Q: The target is an esterase from Campylobacterota, possibly just one domain of it, and the binder is a 70-residue minibinder.

Target: MILYIHGFKSCGRGNKSRALQSYFGDVVAPDLPPSPSKAIHELEKIIQSSEVDLLVGSSLGGYYATYLGQKYDIKAVLINPSTRPFETLKPYIGWQERFCDEDMFEWKEEYIKELFNYDTNNLKKHLFLVLLQTGDEVLDYRIALKKYENQRRIVEYGGNHRFENIEDYLCMIKRFREGNGSHRSV

Starting binder: MLLYRDPDRGLLIYERDGKAVVDINLPDDPLWVIVLREEYDAAEAEGLTIRNSEDMVELLRRAEERLARR

Structure prediction before any mutation:
Amino acid sequence: MILYIHGFKSCGRGNKSRALQSYFGDVVAPDLPPSPSKAIHELEKIIQSSEVDLLVGSSLGGYYATYLGQKYDIKAVLINPSTRPFETLKPYIGWQERFCDEDMFEWKEEYIKELFNYDTNNLKKHLFLVLLQTGDEVLDYRIALKKYENQRRIVEYGGNHRFENIEDYLCMIKRFREGNGSHRSV
Amino acid sequence: MLLYRDPDRGLLIYERDGKAVVDINLPDDPLWVIVLREEYDAAEAEGLTIRNSEDMVELLRRAEERLARR
Repeated sequence: MILYIHGFKSCGRGNKSRALQSYFGDVVAPDLPPSPSKAIHELEKIIQSSEVDLLVGSSLGGYYATYLGQKYDIKAVLINPSTRPFETLKPYIGWQERFCDEDMFEWKEEYIKELFNYDTNNLKKHLFLVLLQTGDEVLDYRIALKKYENQRRIVEYGGNHRFENIEDYLCMIKRFREGNGSHRSV
Repeated sequence: MLLYRDPDRGLLIYERDGKAVVDINLPDDPLWVIVLREEYDAAEAEGLTIRNSEDMVELLRRAEERLARR
């Protein structure tokens, strides 16, 4: 089973989770609460009660997938991942509107403190596949390139934060999931 | 379409859909870089030889620099 982990102001449903579901089937993409600790708790419940063999995290969901992948020894695909959300999301404290349904939620200062608990270092080799686009207008891809320096990283010139061409990567994601070690063919 | 291969360094460069995919199998630093084919060709014409991940980051830097000039 693939567990999809959405980003800040997003939902489980979206173009990336639909593409994964269409290609792989068996994808779970929960709507997460705004609290990082509650979000991690809900994700851990799924991991502990199901046969999750791949995490796929986008942006803030990539930050969560790094922590969970390391903790549970589960392979994770990280799409334009956030690496320091406790810094980049601090300006967003206050009421926020979700992209997917325009529902309101409060992004609280205590959530910034919760994020620090999931800052993950000394990453296991071969656990992560990191997909970066240089056109990411929200996050500087070079920060993630450095953070994940011991992982398989794919840096595509162009693109954007939303990573609108995930379909081009589905075959590569499949090979990574199947555990063949080096993923050299396209 | 295969553009270049150096088995001793695990280097593979190929074209797909107008893009150059540059892949070096470095056990401790596996990195793929995908640029437009024209950016790969321009860097090669300028004398950039791909040997390691630093050269691949330089390829990206040159592609970004050319865009900034437009």

Where do they meet?

A: Mainly along the target strand from R152 to E156 and the adjoining Y157. The binder's fourth strand pairs with it, while its second helix lies against target Y141, V155 and Y157. Residues numbered above 70 are always the target's. All structures and binding outcomes here are predicted, not measured.

Q: With the start as our working design, what do W32->R and I34->F do together?

A: Both sit in the pairing strand, W32 against target R152, I154, M172 and R184, and I34 against I154 and E156. The pair is predicted to be tolerated, with no real gain, and is not kept. Backbone pairing survives, and F34 reaches Y169, perhaps offsetting R32's loss of M172 and R184.

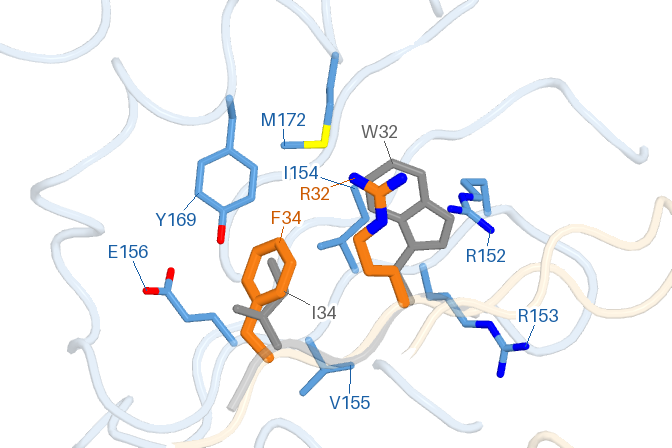
W32->R and I34->F near target R152, I154, Y169 and M172, with old side chains gray, new ones orange and target residues blue. Each close-up shows one of several predicted models, with close polar atoms joined by dashes; only those that persist from model to model count as bonds in the text.

Q: And I34->H with E64->I?

A: I34 touches I154 and E156, while E64, in the second helix, hydrogen-bonds to target Y141 and rests on Y157. Predicted affinity is lower. The variant cannot be placed reliably, so neither change can be singled out.

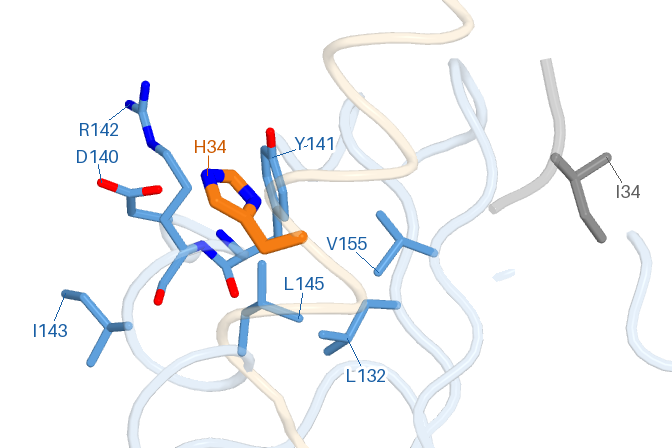
I34->H, overlaid on the earlier design's pose, with target Y141, L145 and V155.

Q: What about P30->Q?

A: P30, early in the pairing strand, leans on target R152 and bonds backbone to backbone with R153. The change is predicted to be strongly advantageous and enters the working design. Q30 makes the same contacts and I34 loses I154, so contacts don't explain the gain. Glutamine may simply suit a strand better than rigid proline, which lacks a backbone NH.

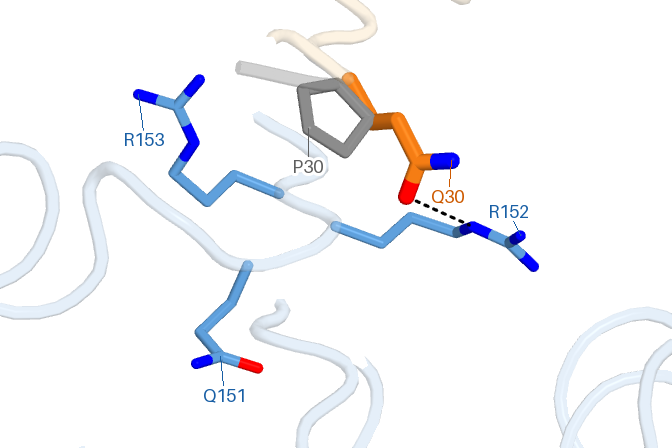
P30->Q beside target Q151, R152 and R153.

Q: How does its neighbor respond to L31->Q?

A: L31 lies against target R153. Predicted affinity is far lower, and no dependable binding arrangement emerges. Leucine probably covers the hydrocarbon part of that arginine in a way polar glutamine cannot.

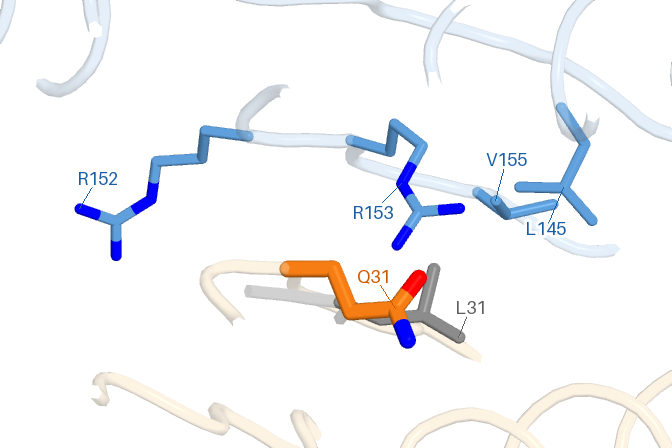
L31->Q with target L145, R153 and V155.

Q: What does E64->L do?

A: E64 touches target Y141 and Y157, hydrogen-bonding to the former. This is predicted to be damaging. Leucine meets T134 and Y157 but leaves Y141, suggesting that nonpolar contact doesn't replace the hydrogen bond.

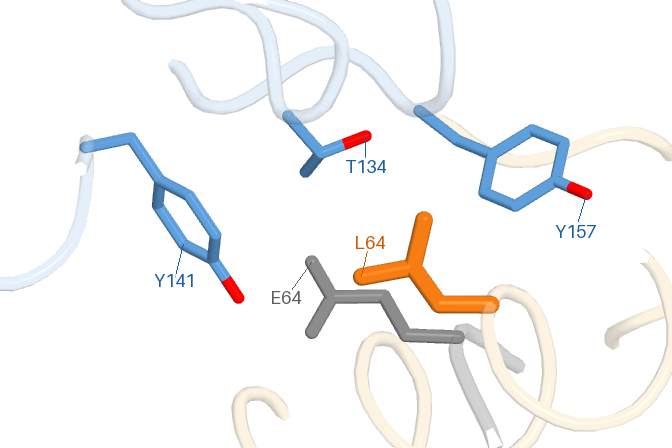
E64->L among target T134, Y141 and Y157.

Q: And D23->Y?

A: D23, in the third strand, only grazes target R184. Predicted affinity is essentially unchanged, so D23 stays. Tyrosine finds no lasting partner, and binder W32 loses M172, apparently at little cost.

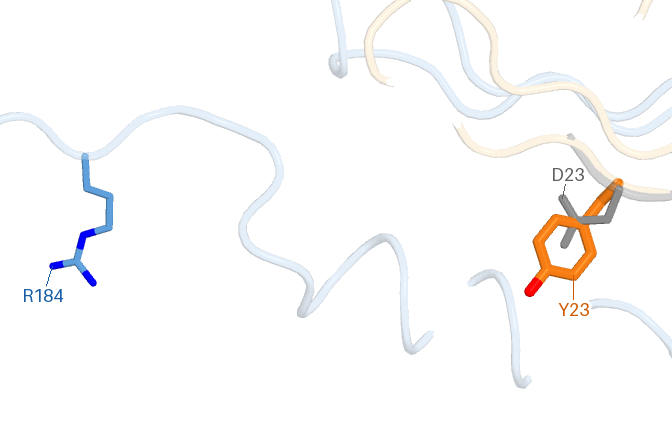
D23->Y with target R184.

Q: Suppose L31->D is combined with E64->L?

A: These replace the residues touching target R153 and the tyrosines Y141 and Y157, respectively. The combination is predicted to be severely damaging, and its placement is uncertain. E64->L alone costs less, which suggests that aspartate suits position 31 poorly, even beside an arginine.

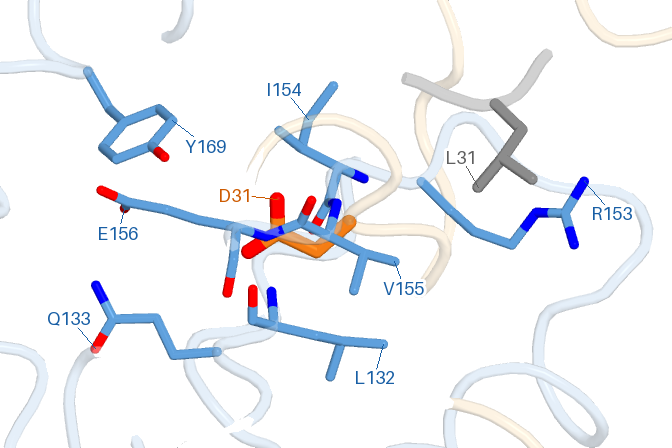
L31->D, overlaid on the earlier design's pose, with target R153, I154 and V155.

Q: What happens with L60->F?

A: L60 reaches from the second helix to target V155. Predicted affinity is much lower. The ring touches T134 and Y157 as well as V155, but binder A63 loses its backbone hydrogen bond to Y157. The extra bulk may unseat the helix.

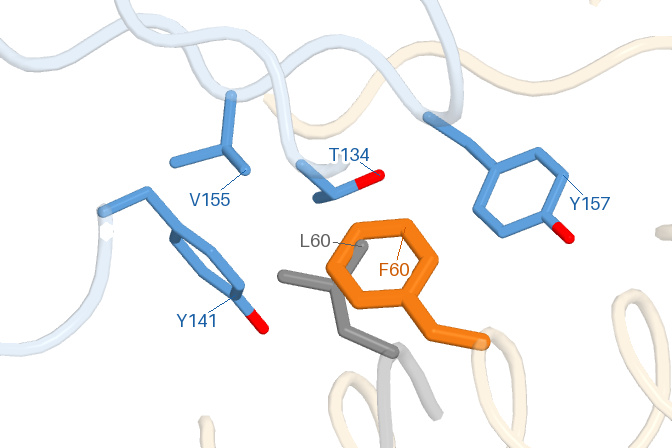
L60->F among target T134, Y141, V155 and Y157.

Q: How about V35->E with L60->M?

A: V35, in the pairing strand, rests on target Y157, and L60 on V155. The variant is predicted to be damaging. The binder sits differently, with neither new residue holding a contact. Either change could disturb this nonpolar patch.

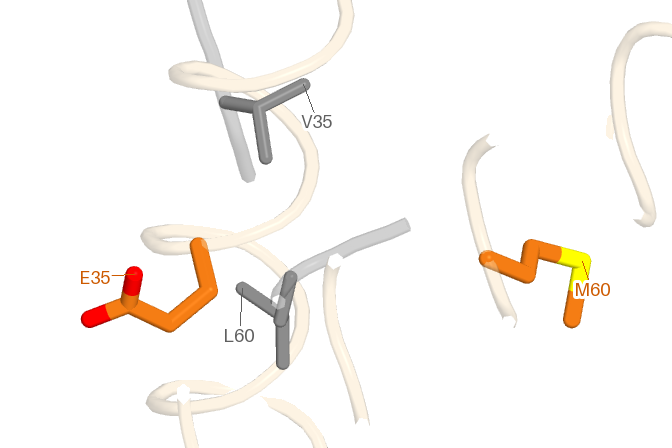
V35->E and L60->M, with the old binder overlaid on the variant's pose.

Q: And K19->M with L60->F?

A: K19, in the third strand, forms a salt bridge with target E156, while L60 meets V155. Predicted affinity is far lower. The bridge disappears, F60 spreads across T134, Y141, V155 and Y157, and binder I34 gains Y169, but A63 again loses its bond. L60->F is very costly alone, so the bridge's value remains unclear.

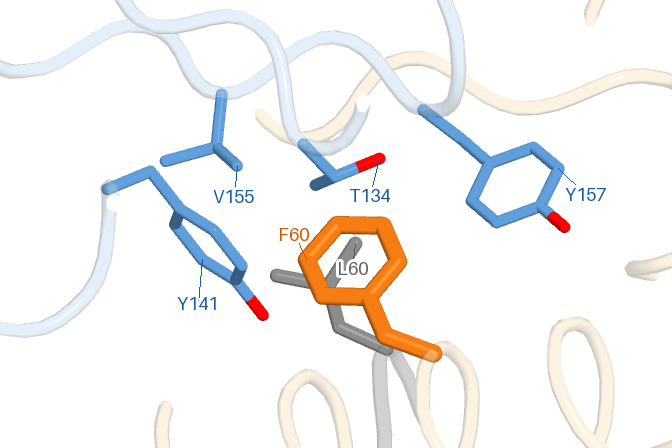
L60->F in this variant, with target T134, Y141, V155 and Y157.

Q: What does P27->I do?

A: P27 lies in the loop before the pairing strand, without a consistent target contact. The change is predicted to be highly damaging. Isoleucine finds no partner either, while binder I34 regains I154 and A63 loses its bond to Y157. Proline may shape the loop that positions the strand.

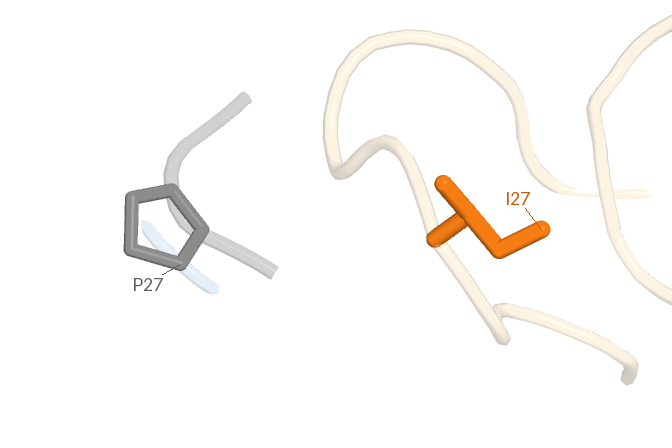
P27->I, with the old binder overlaid on the variant's pose.

Q: What about L11->K with Q30->S?

A: L11, in the second strand, has no regular target partner, and Q30 leans on R152. Predicted affinity is much lower. S30 keeps the backbone pairing with R153 but gives up R152. K11 stays unengaged, while binder L12 and Y14 pick up target R184 and V186. Lost packing or a disturbed binder fold could be responsible.

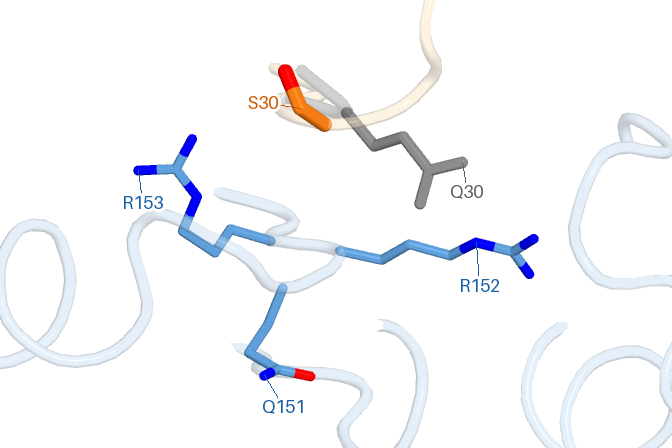
Q30->S beside target Q151, R152 and R153.

Q: And R5->V with L31->W?

A: R5, in the first strand, doesn't consistently reach the target, while L31 covers R153. Together the changes are predicted to be damaging. V5 also makes no lasting contact, and W31 adds L145 and V155. Tryptophan may be too large, or losing R5 may matter indirectly.

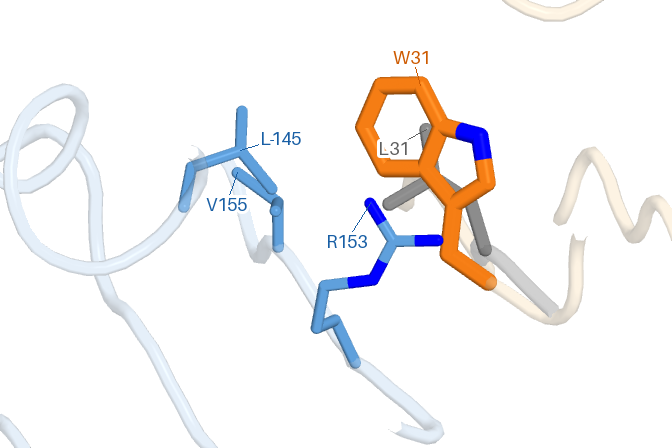
L31->W with target L145, R153 and V155.

Q: How do Q30->E and L31->K fare?

A: The original residues rest on target R152 and R153, respectively. Predicted affinity is far lower, with no trustworthy placement. Lysine beside R153 could be repelled, and the result fits the other polar changes at 31, but E30 may contribute.

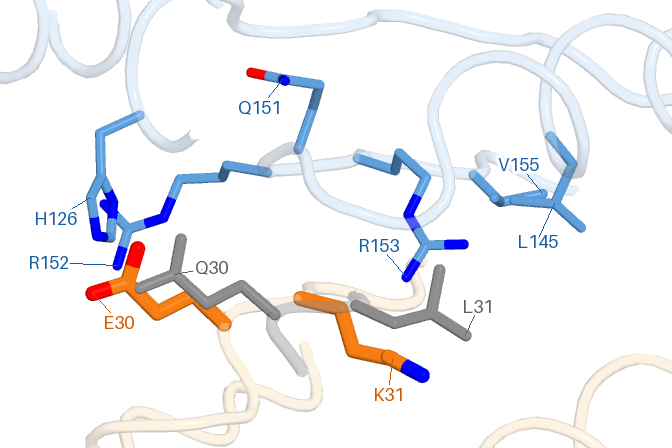
Q30->E and L31->K with target L145, R152, R153 and V155.

Q: What about W32->R alone?

A: In the working design, W32 touches target I154 and M172 and pairs through its backbone with R153 and V155. The change is predicted to be strongly advantageous and is kept. R32 preserves the pairing and the I154 contact. It sits near the similarly positive R152, but binder D23 now forms a salt bridge with R152, which may explain the gain. The earlier neutral variant also had F34 and P30, and either might mask the benefit.

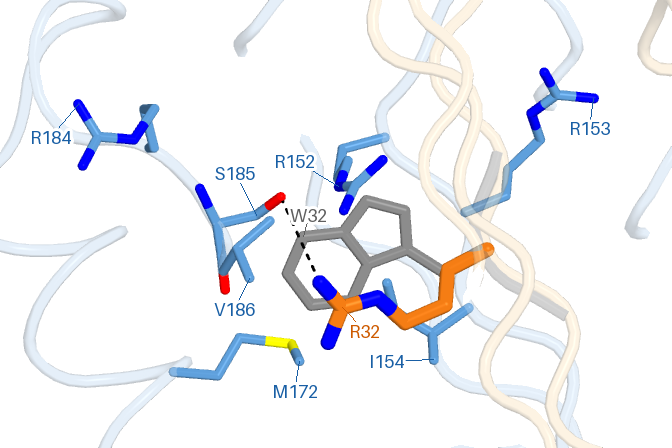
W32->R with target R152, I154, M172 and R184.

Q: And L36->P with L67->A?

A: L36, late in the pairing strand, has no stable target contact, while L67, in the second helix, lies against Y157. Predicted affinity is higher, and both join the working design. P36 now rests on Y157, which A67 only brushes. The tyrosine may fit better this way, though neither change can be credited separately.

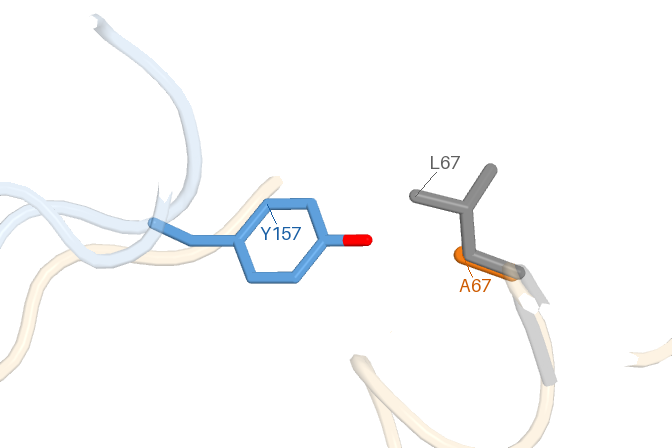
L67->A beside target Y157.

Q: What does L31->F do?

A: L31 still covers target R153. Phenylalanine is predicted to be tolerated, ranking about level, so leucine stays. F31 keeps R153 and adds L145 and V155, suggesting that nonpolar character matters more here than extra contact.

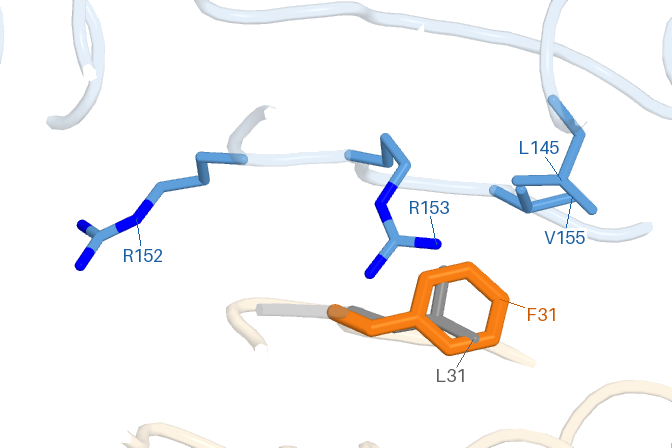
L31->F with target L145, R153 and V155.

Q: Which design is best overall?

A: The one carrying P30->Q, W32->R, L36->P and L67->A. Its predicted affinity is far higher than the start's, and its interface is modelled with confidence.

Its sequence: MLLYRDPDRGLLIYERDGKAVVDINLPDDQLRVIVPREEYDAAEAEGLTIRNSEDMVELLRRAEERAARR

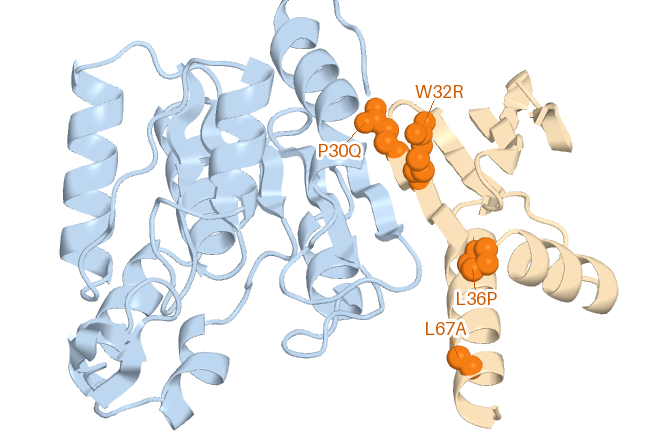
The final complex, with the target pale blue, the binder pale orange and side chains that differ from the start as orange spheres.

Q: So what does this target want from a binder?

A: The predictions favor a strand whose backbone at 30, 32 and 34 pairs with target R153, V155 and Y157. They prefer glutamine at 30, leucine or phenylalanine at 31 and, in that setting, arginine at 32. Around target V155 and Y157 they favor modest nonpolar residues, namely V35, L60 and A63, plus P36 together with A67, while E64 supplies a hydrogen bond to Y141. Binder K19, D23, D28 and D29 meet opposite charges at E156, R152, K125 and R153, though their individual worth is unsettled.

The predictions argue against polar or charged residues at 31, phenylalanine at 60, a nonpolar replacement for E64, and isoleucine in place of the loop proline at 27.